The target was Methyltransferase type 12.

Target sequence: MITPDTKDWTWVLRARCPECGFDSRAIESGTVPALLRDNAAAWRSLLAEGEATRPRRRPDAWSTLEYACHVRDACRVYDERLTRMLTEDGPSYPNWDQDRTAEEDRYSEQDPARVATELVQAAERLAAHFERVSGEQWQRTGSRSDGAQFTVDSFARYFIHDPVHHLYDVTGNRAV

Starting minibinder sequence: VFNDDGFEAYDLDDDSDLDDPDYAAHAYHRLLEYVERRGAASASPAQLAYFERVRAAYRRHNQQ

Every structure and outcome here was computed, with each effect taken from a structure prediction model's interface score and none confirmed by experiment.

Round 1 made the replacements A9G/N62Q in the binder. Ala9, in a loop, rested against the target's Glu19, while Asn62 in helix 3 had no consistent contact with the target. The pair was superior by the score and became the current lead. Gly9 formed a backbone hydrogen bond to the target's Arg16 and Gln62 stayed out of the interface, while the binder's Asp5 lost its bonds to target Tyr168 and Arg174. Glycine's flexibility may have helped the loop reach Arg16, though this round alone could not separate the two replacements.

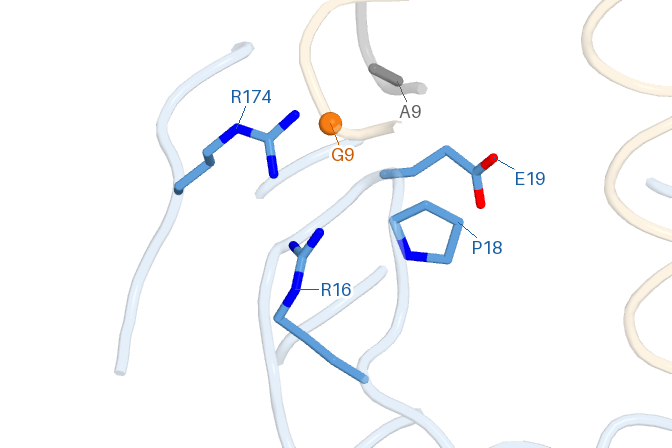
A9G near the target's Arg16 and Glu19, with the old side chain in gray, the new residue in orange and target residues in blue. In every panel, a dashed line is a polar contact in that particular model; some don't hold up in repeat predictions, and the text doesn't count them.

Round 2 tried H26K in helix 2, where the histidine lay against the target's Trp9, Trp11 and Glu19 and hydrogen-bonded to that glutamate. The replacement was predicted to destabilize the complex severely, and it was dropped. The binder could no longer be placed reliably. Lysine might seem a natural partner for glutamate, but a flexible, charged chain was probably a poor substitute for a flat ring beside tryptophans.

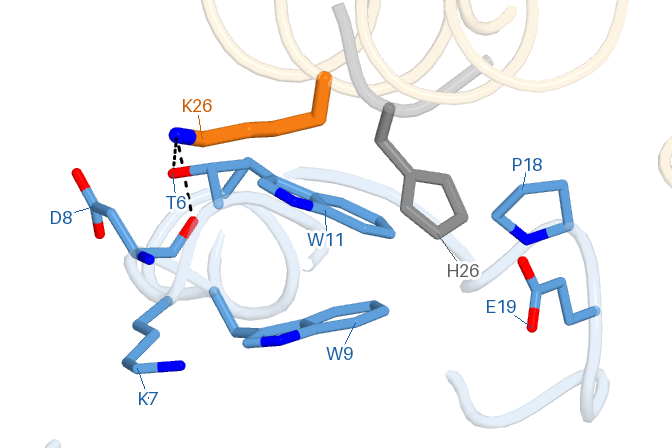
H26K beside the target's Trp9, Trp11 and Glu19.

Round 3 brought F2L/N3D to the binder's opening loop. Phe2 grazed the target's Arg57, and Asn3 leaned on and hydrogen-bonded to the target's Tyr168. The score hardly moved, so the current lead stayed. Neither new residue kept a consistent partner, which suggested that the old contacts had contributed little.

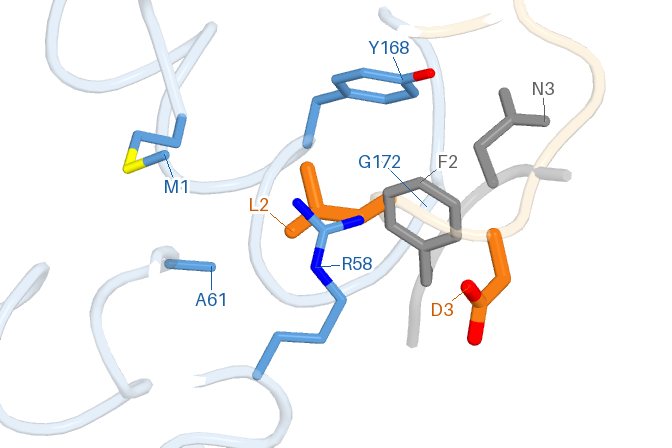
F2L/N3D with the target's Arg58, Tyr168 and Gly172.

Round 4 tested R30K in helix 2, where the arginine lay along the target's Glu19 and formed a salt bridge with it. The variant was about level with the current lead and was not kept. Lysine still touched Glu19, without the salt bridge. A long, positive side chain near that acid was apparently enough.

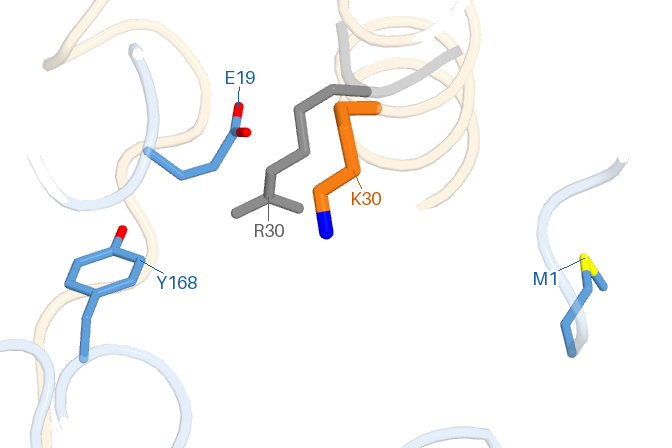
R30K near the target's Glu19 and Tyr168.

Round 5 combined two helix 2 replacements, A25L/R30K. Ala25 had no regular partner on the target, and Arg30 had its bridge to target Glu19. Predicted stability was essentially unchanged, and neither replacement was carried forward. Lys30 again touched Glu19, while Leu25 found nothing to hold, so its extra hydrophobic surface probably went unused.

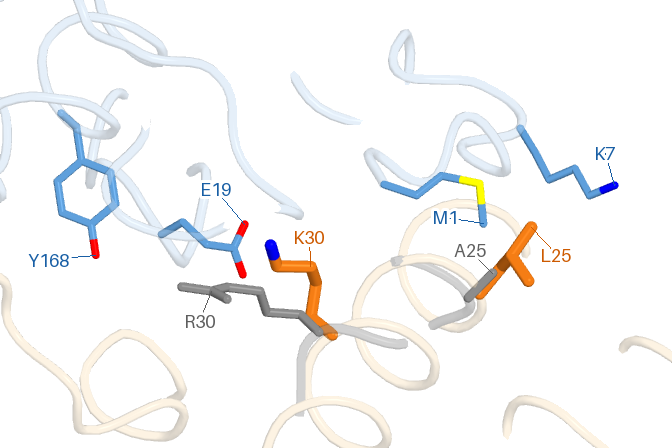
A25L/R30K with the target's Lys7 and Glu19.

Round 6 introduced H29Q/E33M, also in helix 2. His29 brushed the target's Lys7, while Glu33 touched the target's Met1 and sat near the like charge of its Asp60. The result was a near tie by the score, leaving the current lead in place. The binder shifted on the target, with Gln29 meeting target Pro4 and Met33 making no lasting contact. Any relief from charge repulsion may have been offset by lost packing.

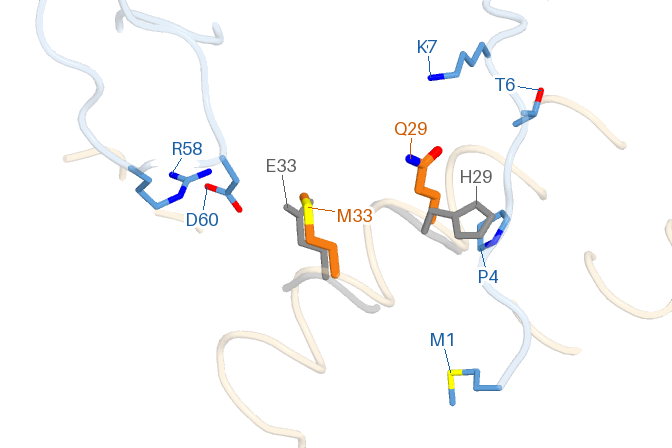
H29Q/E33M among the target's Met1, Pro4, Lys7 and Asp60.

Round 7 made H26F, replacing the histidine that sat against the target's Trp9 and Trp11 and hydrogen-bonded to its Glu19. This was predicted to stabilize the complex, and it joined A9G/N62Q in the current lead. Phe26 gave up the hydrogen bond but kept those neighbors and also reached the target's Pro18. Elsewhere, binder Phe2 gained a contact with target Thr171, and binder Tyr10 lost its hydrogen bond to Glu19. A larger, less polar ring probably suited the tryptophan and proline surface well enough to outweigh the lost bonds.

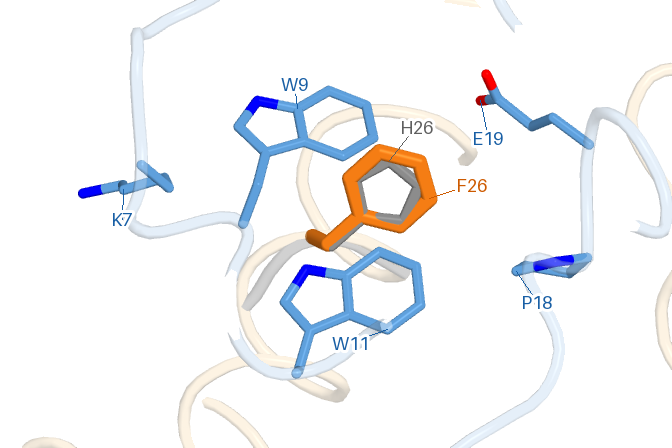
H26F with the target's Trp9, Trp11, Pro18 and Glu19.

Round 8 tried Y23E in helix 2, where the tyrosine nestled against the target's Trp11, Ala15 and Pro18. The variant was far inferior by the score and was discarded. No dependable arrangement of the complex emerged. Glutamate likely stripped the aromatic cover from a nonpolar patch and put a charge in its place.

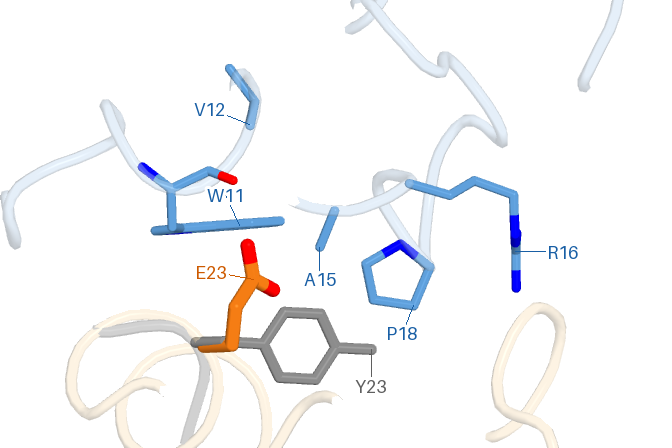
Y23E laid onto the earlier design's pose, near the target's Trp11, Ala15 and Pro18.

Round 9 tested R30Y at the arginine paired with the target's Glu19. A large destabilization was predicted, so Arg30 remained. The model could not settle on a placement for this binder. Since lysine had been tolerated here, the position seemed to need a positive charge, a slender and flexible chain, or both.

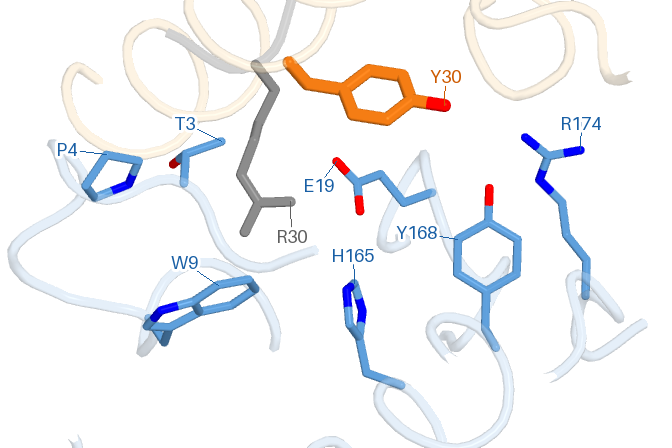
R30Y near the target's Trp9, Glu19 and Tyr168.

Round 10 made F2Y in the opening loop, where Phe2 now lay against the target's Thr171 and Gly172. It made no appreciable difference to the score and was not adopted. Tyr2 leaned on the target's Arg57 instead. Such an easy exchange of partners pointed to a loosely held end of the chain.

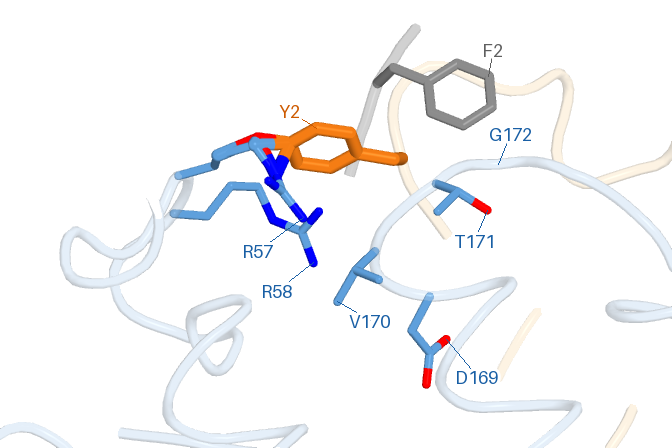
F2Y with the target's Arg57, Thr171 and Gly172.

Round 11 changed two loop residues with E8R/Y10R. Glu8 touched the target's Arg174 and formed a salt bridge with it, while Tyr10 rested on the target's Pro18. The pair was much inferior by the score and was set aside. The prediction gave no trustworthy view of the new contacts. Arg8 may have repelled its former partner, or the proline may have needed the tyrosine ring, but the two effects could not be told apart.

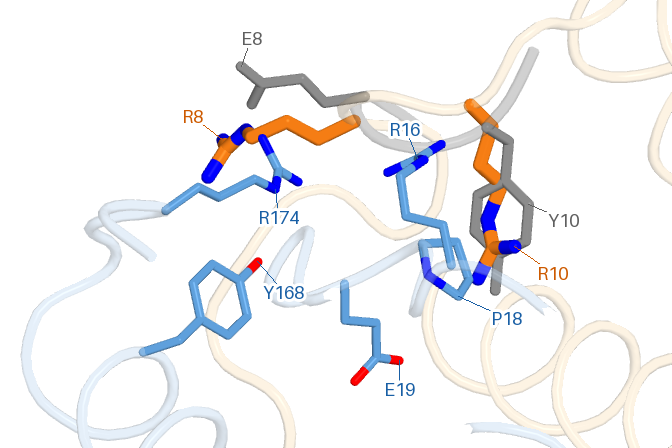
E8R/Y10R laid onto the earlier design's pose, with the target's Pro18 and Arg174.

Round 12 tried F26L at the ring that touched the target's Trp9, Trp11, Pro18 and Glu19. It was predicted to destabilize the complex strongly, and the current lead kept Phe26. Leucine retained the other neighbors but missed Pro18. The binder's Asp22 also traded target Trp11 and Arg14 for Asp8, and binder Glu33 gained a salt bridge to target Arg58. Hydrophobicity alone seemed insufficient, perhaps because a branched chain could not cover the surface as a ring did.

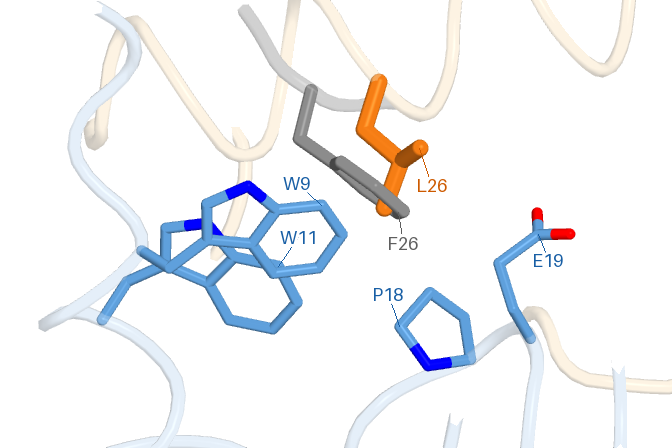
F26L beside the target's Trp9, Trp11, Pro18 and Glu19.

Round 13 made G9A, restoring the starting residue where glycine's backbone bonded to the target's Arg16. By the score this was inferior, so Gly9 stayed. Ala9 returned to target Glu19 and made its backbone hydrogen bond with target Arg174 instead. Nearby binder residues rearranged, with Glu8 losing its salt bridge to Arg174 while Asn3, Asp4 and Tyr10 gained contacts. With Gln62 still present, this isolated a benefit of glycine, plausibly the freedom to bend toward Arg16.

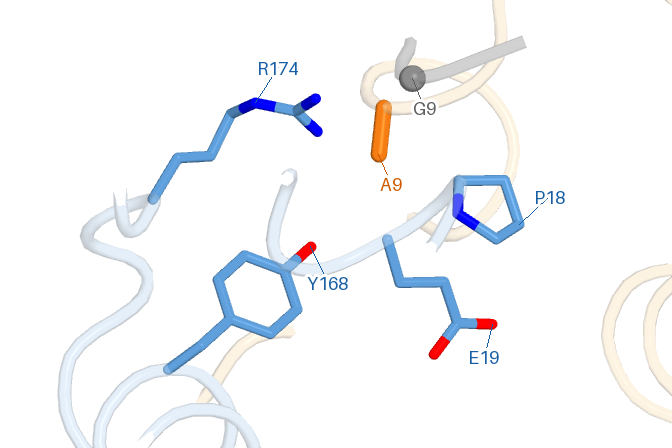
G9A near the target's Pro18, Glu19 and Arg174.

Round 14 tested D22G in helix 2. Asp22 touched the target's Trp11 and formed a salt bridge with its Arg14, while also lying close to its negatively charged Asp8. The replacement was superior by the score and was added to the current lead. Gly22 only skimmed Trp11, but farther along the helix, Ala25 met the target's Asp5, and His29 hydrogen-bonded to that aspartate and touched target Thr6. Removing the side chain may have eased repulsion and let the helix settle against this target loop, repaying the lost salt bridge.

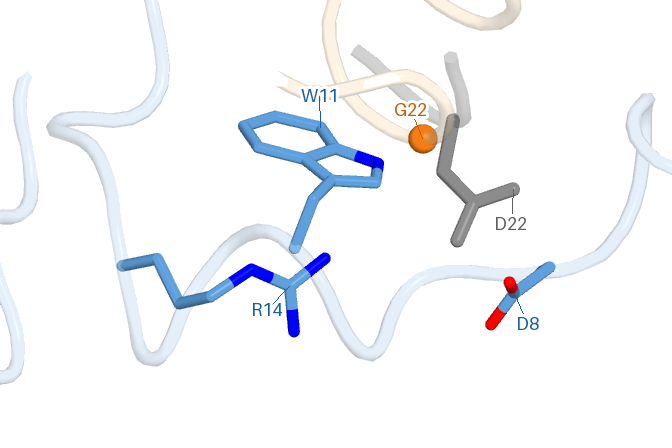
D22G with the target's Asp8, Trp11 and Arg14.

Round 15 introduced F26M, with Phe26 still seated against the target's Trp9, Trp11, Pro18 and Glu19. The variant proved far inferior by the score and was not retained. Methionine kept the tryptophans and proline but lost Glu19, and the binder's His29 and Tyr58 both lost hydrogen bonds to the target's Asp5. Reaching Pro18 was evidently not enough, and a rigid ring may have helped position the rest of the binder.

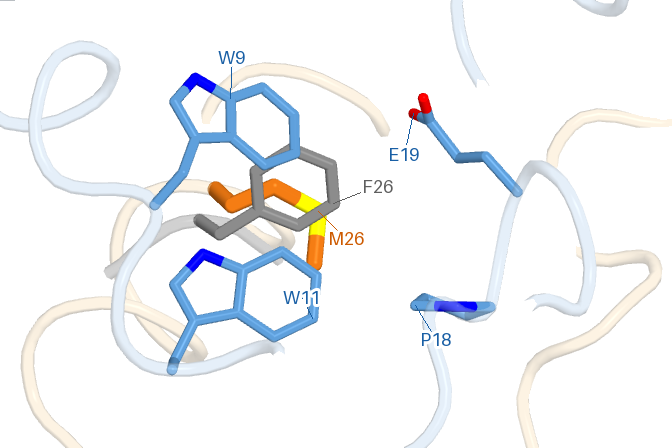
F26M among the target's Trp9, Trp11, Pro18 and Glu19.

Round 16 tried F2M, at a point when Phe2 rested on the target's Arg57. Predicted stability stayed about the same, and the current lead was unchanged. Met2 touched the target's Asp169 instead, again suggesting that no particular contact from this position mattered much.

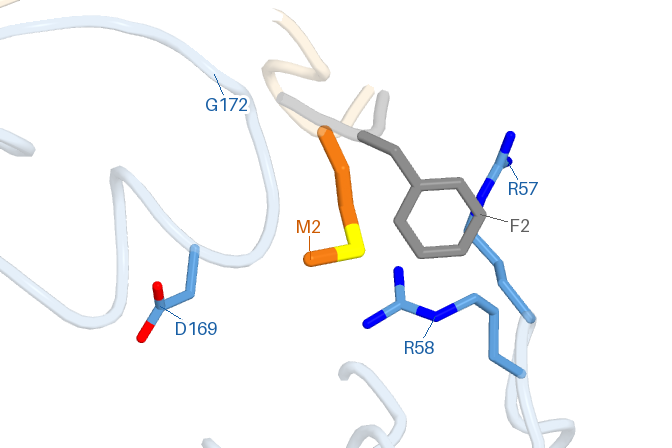
F2M near the target's Arg57 and Asp169.

Round 17 made F26Y, adding a hydroxyl to the ring that lay against the target's Trp9, Trp11, Pro18 and Glu19. This was predicted to destabilize the complex greatly and was rejected. Tyr26 kept the same neighbors, so its own contacts did not explain the drop. However, binder Arg30 lost touch with target Trp9, and binder Tyr58 came away from target Asp5. Accommodating the hydroxyl may have nudged the binder out of position.

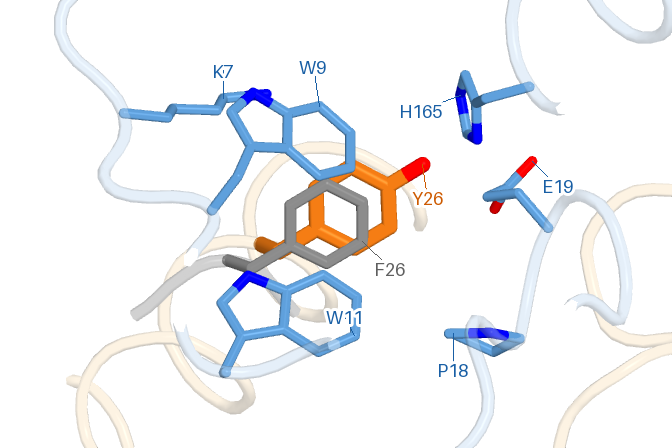
F26Y with the target's Trp9, Trp11, Pro18, Glu19 and His165.

The best design overall carried A9G/D22G/H26F/N62Q. It was far superior to the starting design by the score, and its interface was predicted with confidence.

Final sequence: VFNDDGFEGYDLDDDSDLDDPGYAAFAYHRLLEYVERRGAASASPAQLAYFERVRAAYRRHQQQ

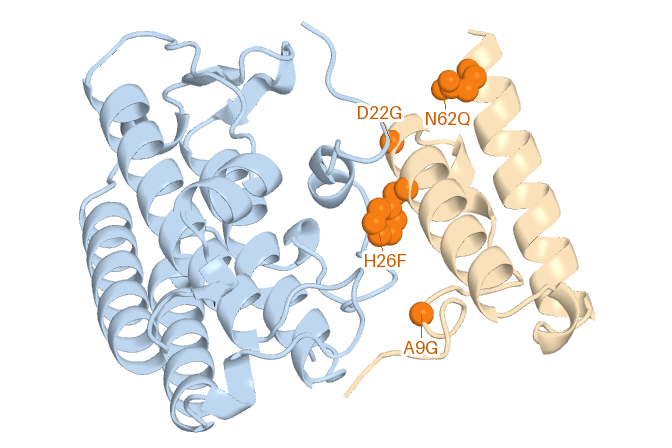
The whole final complex, with the target in pale blue, the binder in pale orange and the side chains that differ from the start as orange spheres.

The predictions favored a binder that laid aromatic rings from helix 2 over the target's Trp9, Trp11, Ala15 and Pro18. Binder position 26 was especially selective. Phenylalanine did best and histidine was workable, while lysine, leucine, methionine and even tyrosine each brought a large predicted loss. The binder's Tyr23 covered the adjoining surface, where glutamate was strongly disfavored.

Around that core, the predictions favored arginine or lysine at binder position 30, beside the target's Glu19, and disfavored tyrosine there. Glycine was preferred to alanine at position 9, where the backbone reached target Arg16, and to aspartate at position 22, near target Asp8. In the final model, the binder's His29 and Tyr58 also hydrogen-bonded to target Asp5, and its Asp20 paired with target Arg14, though none of these was replaced on its own.

The predictions also argued against turning the binder's Glu8 and Tyr10 into arginines together, whereas the replacements tried at positions 2 and 3 made little difference. Above all, they favored well-fitted rings on the target's nonpolar patch, with no charged side chain in their place and a flexible positive one at the acidic edge.